# Tuning a nanobody against a Spirosoma DUF7674 protein

The target is a DUF7674 domain-containing protein from Spirosoma: MRTTIDQTNLRQLLAEQIPEAAATFKALPGGTSVFVTLHKLCEVTSVLAHQNRFRAVKHCLLAAEDLLLHAEPRISNAVCSVYVFQLSRLLDKRDARAEVIHYLLPKALRAEYRRQITSCLP

The starting nanobody, numbered sequentially along its chain: QVQLAETGGGLVQPGGARTLSCAASESDGIPLFMGWYRQAPGKPRELVAEIVAAGLTFYGDSLKGRFTISRDNAANTVNLQMNNLAPEDTALYYCNADDFADRDLNYYWGQGTQVTVSS

Predicted complex (target, then binder):
Amino acid sequence: MRTTIDQTNLRQLLAEQIPEAAATFKALPGGTSVFVTLHKLCEVTSVLAHQNRFRAVKHCLLAAEDLLLHAEPRISNAVCSVYVFQLSRLLDKRDARAEVIHYLLPKALRAEYRRQITSCLP
Amino acid sequence: QVQLAETGGGLVQPGGARTLSCAASESDGIPLFMGWYRQAPGKPRELVAEIVAAGLTFYGDSLKGRFTISRDNAANTVNLQMNNLAPEDTALYYCNADDFADRDLNYYWGQGTQVTVSS
Repeated sequence: MRTTIDQTNLRQLLAEQIPEAAATFKALPGGTSVFVTLHKLCEVTSVLAHQNRFRAVKHCLLAAEDLLLHAEPRISNAVCSVYVFQLSRLLDKRDARAEVIHYLLPKALRAEYRRQITSCLP
Repeated sequence: QVQLAETGGGLVQPGGARTLSCAASESDGIPLFMGWYRQAPGKPRELVAEIVAAGLTFYGDSLKGRFTISRDNAANTVNLQMNNLAPEDTALYYCNADDFADRDLNYYWGQGTQVTVSS
């Protein structure tokens, strides 16, 4: 049986995978939508990146990679449409921070980012 | 596998200074992350400082201003300059690296070097 990641366990999984932001995800109200949760993940990733906390950024990216690969379709689609889409604001910059984030991107997230910047198709 | 060798520990008087050095070897390239953690007796290990290959740095909250991290990418070394040392800085200091070639959570640790600040 594959691991099932759905709306009911998403917040806990993120809190466990990202110790640096565990309190943030635990504070989300019960019933918080997948969409809002993934926006929060991108916000957390951005704040950590601007603080140069790149090990914590790596934890965020790996958590998003796990969701993309192993979560139910609604969550994995939101990783593409919300998380990677929003993250491109950081990745498209021409600075040292963007360079680091590019190096940190796991394989599936990197492929999705490349797909988005070279294609408009879903 | 990355191998880490720390040097520079020892006994120092309060108010003194010390530079820790860590050399990384047996890596396929420049480790993306290098940094220093410390663990005082009875306390959890805490981040002191980290630096990425691009030169961006992050410091633990209570240590900013007294400690400076730097790296030499050509020599695969990271240094921690510690100034105005106090007894509360007494700890085992560990070098840490993450090999960029491995995309998983593959953290490499040195054996640690002891810094003891005597009153």

Structures and effects on binding are presumably reasonable guesses from computation; none has been measured.

## 1. Leu56, Arg103 and Leu105

The first variant changes the nanobody's leucine 56 to asparagine, arginine 103 to threonine and leucine 105 to tryptophan, and is predicted to weaken binding greatly. In the parent, Leu56 of CDR2 nestles among target Asn52, Phe54, Ala96 and Arg97. In CDR3, Arg103 grazes target Lys58 and Leu62, while Leu105 rests on Leu62. The variant has no reliable placement. A polar amide may suit the greasy site around Phe54 poorly, but any of these mutations could be responsible.

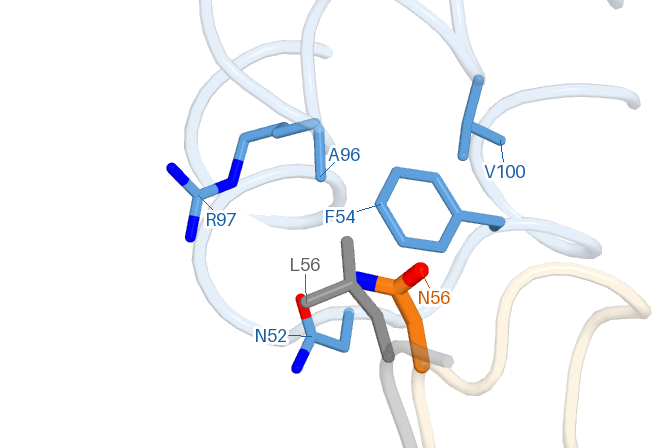
Leucine 56 to asparagine near target Asn52, Phe54, Ala96, Arg97 and Val100, with the old side chain gray, the new one orange and the target blue. Dashes in these pictures mark polar contacts in a single prediction; some don't hold up in repeat predictions, and the text doesn't count them.

## 2. Leu56, Leu105 and Tyr107

Changing leucine 56 to tyrosine, leucine 105 to tyrosine and tyrosine 107 to aspartate is expected to reduce affinity. Tyr56 keeps leucine's partners, reaches target Val100 and hydrogen-bonds to the Arg97 backbone, while Tyr105 adds target Lys58. In CDR3, Asp107 trades packing on target Arg55 and a hydrogen bond to His59 for a salt bridge with Arg55. Nanobody Thr57 loses its backbone hydrogen bond to target Asn52, so the larger ring next door may be displacing CDR2.

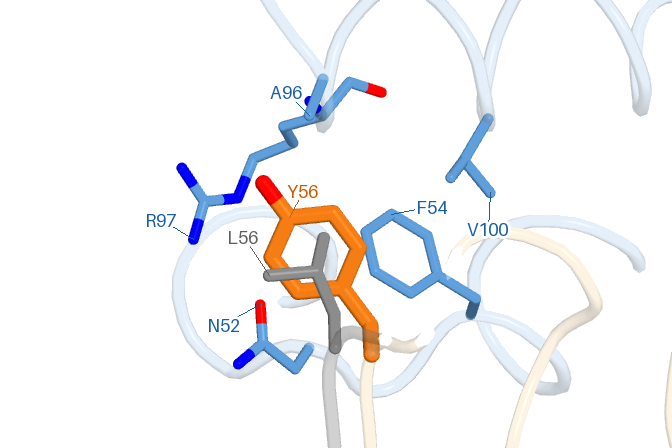
Leucine 56 to tyrosine, with target Asn52, Phe54, Ala96, Arg97 and Val100.

## 3. Thr57 and Asp102

Threonine 57 to alanine, together with aspartate 102 to glycine, is predicted to strengthen binding, and this variant becomes the parent. The contacts do not explain why. Ala57 retains the backbone hydrogen bond to target Asn52, neither residue at CDR3 position 102 touches the target consistently, and nanobody Tyr107 loses its bond to target His59. Glycine may let the loop settle more comfortably.

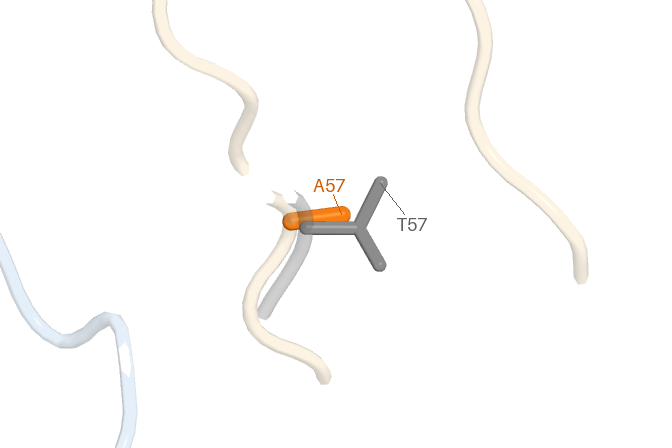
Threonine 57 to alanine, with no target residue near enough to draw.

## 4. Glu50, Val52 and Asp98

With glutamate 50 to glutamine, valine 52 to leucine and aspartate 98 to glutamine, affinity is expected to fall sharply. In this parent, Glu50 of CDR2 and Asp98 of CDR3 both form salt bridges with target Arg55, and Val52 lies against target Phe54 and Val100. No convincing complex emerges for the variant. Neutralizing both acids plausibly leaves the arginine uncompensated, though the longer leucine could also crowd the interface.

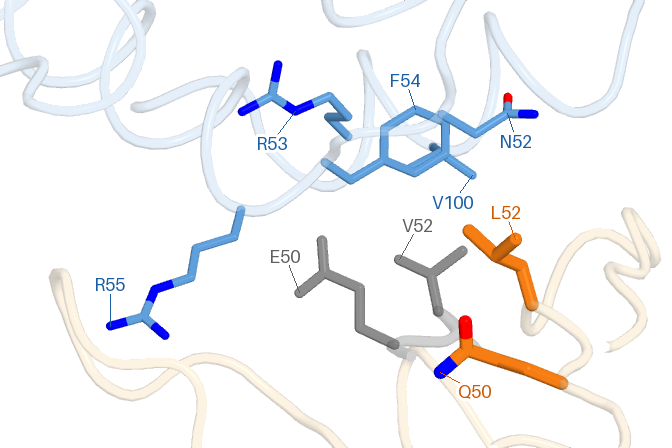
Valine 52 to leucine and glutamate 50 to glutamine, near target Asn52, Arg53, Phe54, Arg55 and Val100.

## 5. Phe58

On its own, phenylalanine 58 to glutamine leaves predicted affinity essentially unchanged, and the parent is kept. Both side chains lie against target Asn52 and Arg53. These are polar loop residues, so an amide apparently serves this part of CDR2 as well as an aromatic ring.

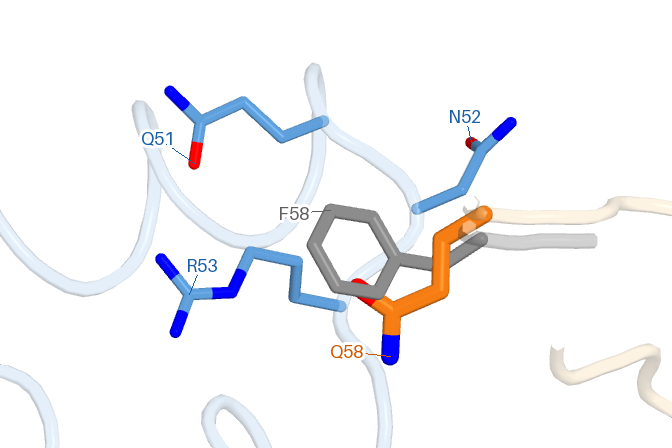
Phenylalanine 58 to glutamine beside target Gln51, Asn52 and Arg53.

## 6. Leu56, Asn96 and Phe100

This variant combines leucine 56 to tyrosine, asparagine 96 to aspartate and phenylalanine 100 to leucine, and is predicted to weaken binding. In CDR3, Asp96 turns a hydrogen bond with target Arg55 into a salt bridge, and framework Tyr37 gains a hydrogen bond to that arginine. However, Leu100 only brushes target Tyr103, where phenylalanine leaned on Lys58 and Leu104. Tyr56 keeps leucine's partners, but the neighboring backbone bond to target Asn52 again disappears, suggesting that tyrosine fits awkwardly.

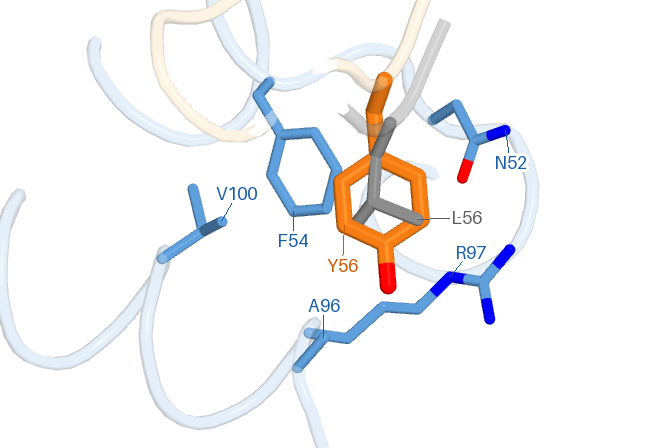
Leucine 56 to tyrosine among target Asn52, Phe54, Ala96, Arg97 and Val100.

## 7. Tyr107

Tyrosine 107 to isoleucine is expected to make little difference to affinity, so the parent stays. The ring lies against target Arg55, whereas isoleucine scarcely reaches it. That packing evidently contributes little.

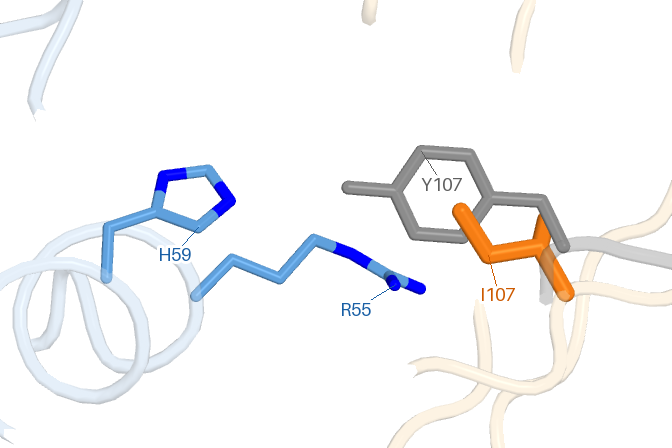
Tyrosine 107 to isoleucine near target Arg55 and His59.

## 8. Asp98, Asp99 and Phe100

Mutating aspartate 98 to asparagine, aspartate 99 to alanine and phenylalanine 100 to tyrosine is predicted to weaken binding severely. The variant cannot be docked with confidence. In the parent's CDR3, Asp98 pairs with target Arg55, Asp99 has no persistent partner, and Phe100 contacts target Lys58 and Leu104. Losing the salt bridge is a likely cause, although an altered loop shape could matter too.

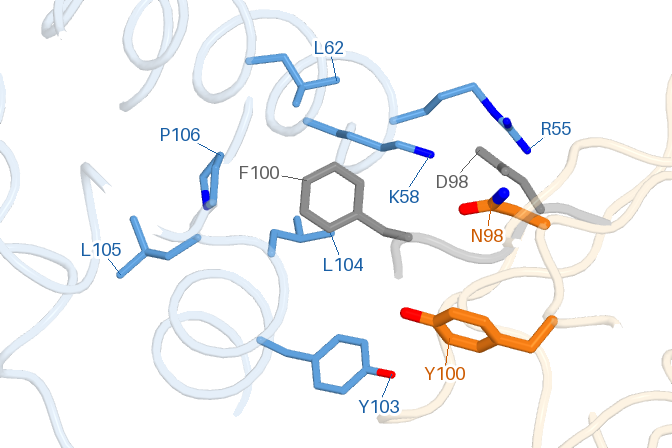
Phenylalanine 100 to tyrosine and aspartate 98 to asparagine, overlaid on the parent's pose near target Arg55, Lys58, Leu62, Tyr103 and Leu104.

## 9. Phe33 and Leu56

A large drop in affinity is expected from phenylalanine 33 to asparagine plus leucine 56 to valine. Phe33 of CDR1 covers target Phe54, Arg55 and Leu104 in the parent, while Leu56 also touches Phe54. The variant finds no dependable binding mode. Both replacements are smaller, so together they probably strip away much of the nonpolar packing around that target ring.

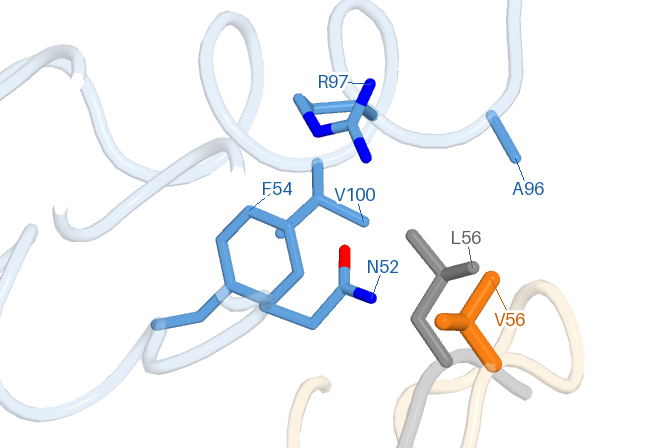
Leucine 56 to valine, with target Asn52, Phe54, Ala96, Arg97 and Val100.

## 10. Phe100

Phenylalanine 100 to glycine is predicted to strengthen binding greatly, making this the new parent. The ring's packing on target Lys58 and Leu104 gives way to a hydrogen bond from the Gly100 backbone to Lys58. Nanobody Asp99 also gains a backbone hydrogen bond to target Tyr103. The mutation stands alone, so the gain belongs to it. Removing the side chain presumably lets CDR3 bring its main chain up against the target helices.

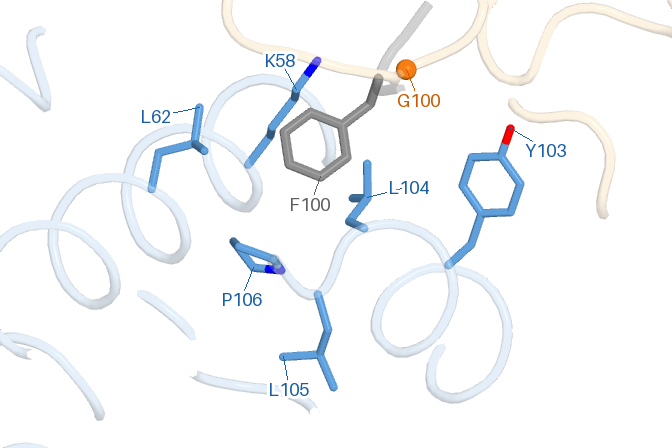
Phenylalanine 100 to glycine near target Lys58, Leu62, Tyr103 and Leu104.

## 11. Glu50

The single mutation glutamate 50 to serine is expected to reduce affinity drastically. Glu50 packs against target Arg55 and pairs with its charge, and with serine there is no credible docked structure. Serine is short and neutral. Since the earlier variant carrying glutamine here also fares badly, the charge probably matters as well as the reach.

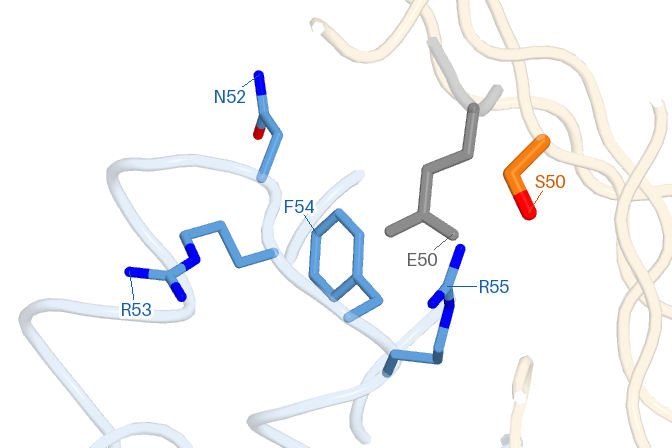
Glutamate 50 to serine beside target Asn52, Arg53, Phe54 and Arg55.

## 12. Ala53, Phe58 and Tyr107

Alanine 53 to serine, phenylalanine 58 to glutamine and tyrosine 107 to glutamate are together expected to enhance affinity, and all are carried forward. Tyr107 has no stable contact in this parent, whereas Glu107 forms a salt bridge with target Arg55. In CDR2, position 53 stays clear of the target, Gln58 keeps target Arg53 but leaves Asn52, and Ala54 newly touches target Ala96. The salt bridge is an attractive explanation, but it is not isolated, and aspartate made one in the second variant without a net gain.

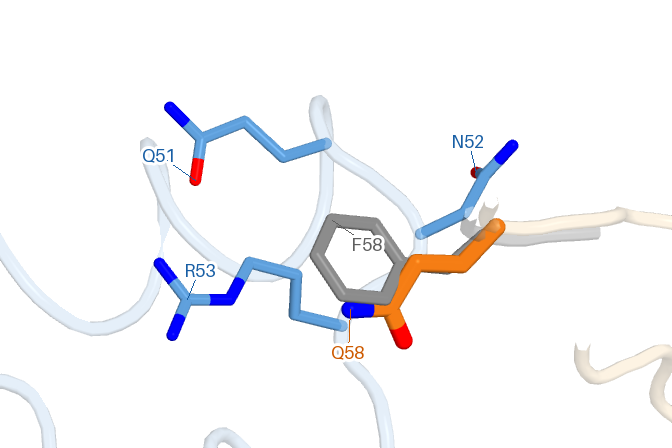
Phenylalanine 58 to glutamine, with target Gln51, Asn52 and Arg53.

## 13. Asp98, Ala101 and Arg103

Binding is predicted to weaken markedly with aspartate 98 to glutamate, alanine 101 to proline and arginine 103 to phenylalanine. Glu98 bridges to target Lys58 as well as Arg55, and Pro101 presses on target Tyr103, which alanine only skims. But Phe103 abandons the arginine's packing on target Leu62 and its salt bridge with Asp66. The backbone bonds from nanobody Asp99 and Gly100 also vanish, as does the Ala54 contact. The new side-chain contacts seem to come at the cost of CDR3's close fit, perhaps through proline's rigidity.

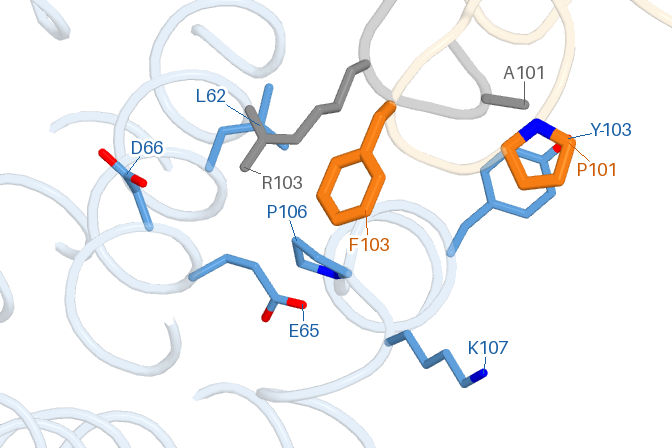
Arginine 103 to phenylalanine and alanine 101 to proline near target Leu62, Glu65, Asp66 and Tyr103.

## 14. Leu56 and Ala101

Leucine 56 to glutamate with alanine 101 to serine is expected to reduce affinity substantially. Glu56 hydrogen-bonds to target Asn52 and still touches Phe54 and Ala96, but loses Arg97. Ser101 keeps only a glancing contact with target Lys58, dropping the one with Tyr103. The likelier cost is placing a carboxylate against nonpolar surface, where it must shed water.

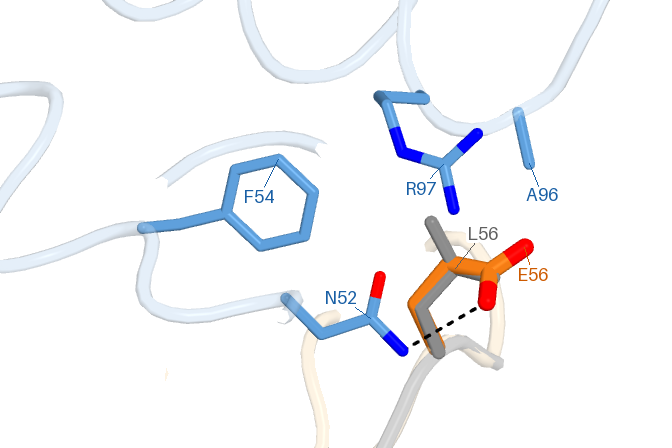
Leucine 56 to glutamate among target Asn52, Phe54, Ala96 and Arg97.

## 15. Leu56, Gly100 and Glu107

Here leucine 56 to valine joins glycine 100 to arginine and glutamate 107 to glutamine, and binding is predicted to weaken greatly. The variant's placement is uncertain, and each mutation is suspect. Valine shortens the side chain facing target Phe54, arginine puts bulk and positive charge where the backbone meets target Lys58, and glutamine cannot form the salt bridge with target Arg55.

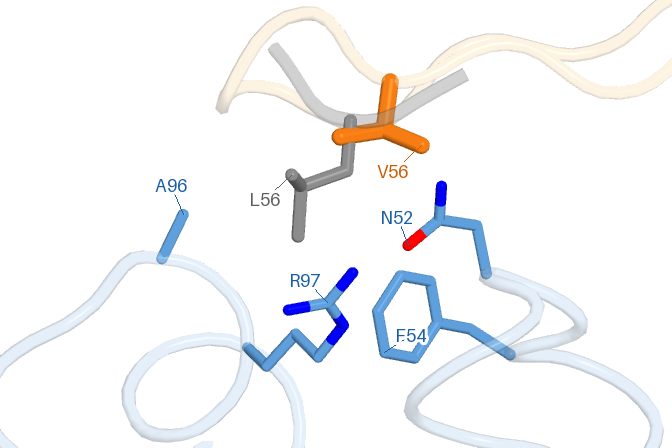
Leucine 56 to valine beside target Asn52, Phe54, Ala96 and Arg97.

## 16. Leu56, Gly102 and Arg103

Changing leucine 56 to serine, glycine 102 to glutamine and arginine 103 to lysine is expected to reduce affinity steeply. No trustworthy complex results. Serine probably underfills leucine's site, and glutamine may disturb the backbone hydrogen bond that Gly102 makes to target Lys58 in this parent. Lysine keeps the charge but may not match arginine's hold on target Leu62 and Asp66.

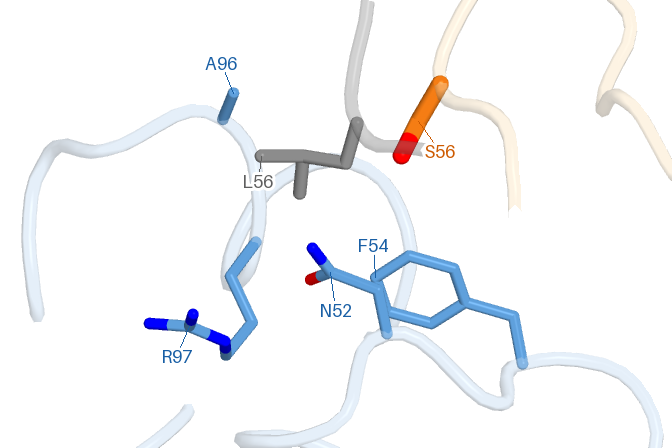
Leucine 56 to serine, with target Asn52, Phe54, Ala96 and Arg97.

## What the predictions favor

The best design is variant 12, carrying Ser53, Ala57, Gln58, Gly100, Gly102 and Glu107. Its interface is confidently modelled, and it is predicted to bind much more strongly than the starting nanobody.

Its sequence is: QVQLAETGGGLVQPGGARTLSCAASESDGIPLFMGWYRQAPGKPRELVAEIVSAGLAQYGDSLKGRFTISRDNAANTVNLQMNNLAPEDTALYYCNADDGAGRDLNEYWGQGTQVTVSS

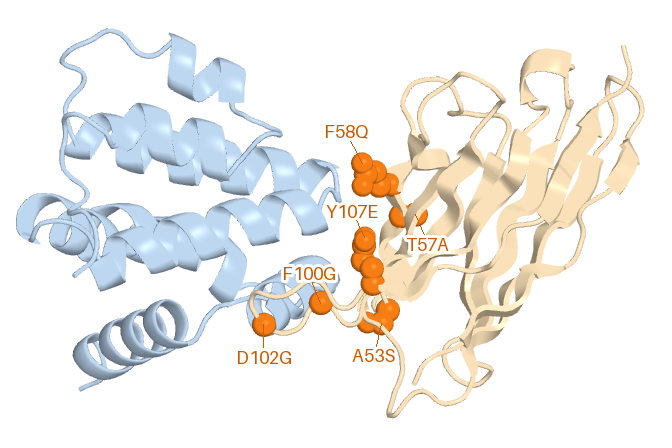
The final complex, with the target pale blue, the nanobody pale orange and the side chains that differ from the start as orange spheres.

The predictions favor acids around target Arg55, supplied by nanobody Glu50, Asp98 and Glu107, with a hydrogen bond from Asn96. Glu50 has the firmest support. Another acid is no guarantee, as the variant with Asp96 shows.

The target's Phe54, Ala96, Val100, Tyr103 and Leu104 call for nonpolar packing, shared among nanobody Leu32, Phe33, Val52, Ala54 and Leu56. Every variant replacing Leu56 is predicted to bind more weakly, although each carries other mutations. Position 58 accepts either a ring or an amide, and position 57 contributes through its backbone.

Near target Lys58, the models favor a CDR3 with little bulk: glycines at 100 and 102 whose backbones bond to the lysine, and Arg103 reaching target Leu62 and Asp66. They argue against neutralizing the acids, putting small or polar residues against target Phe54, and enlarging or stiffening this loop, even where that adds side-chain contacts.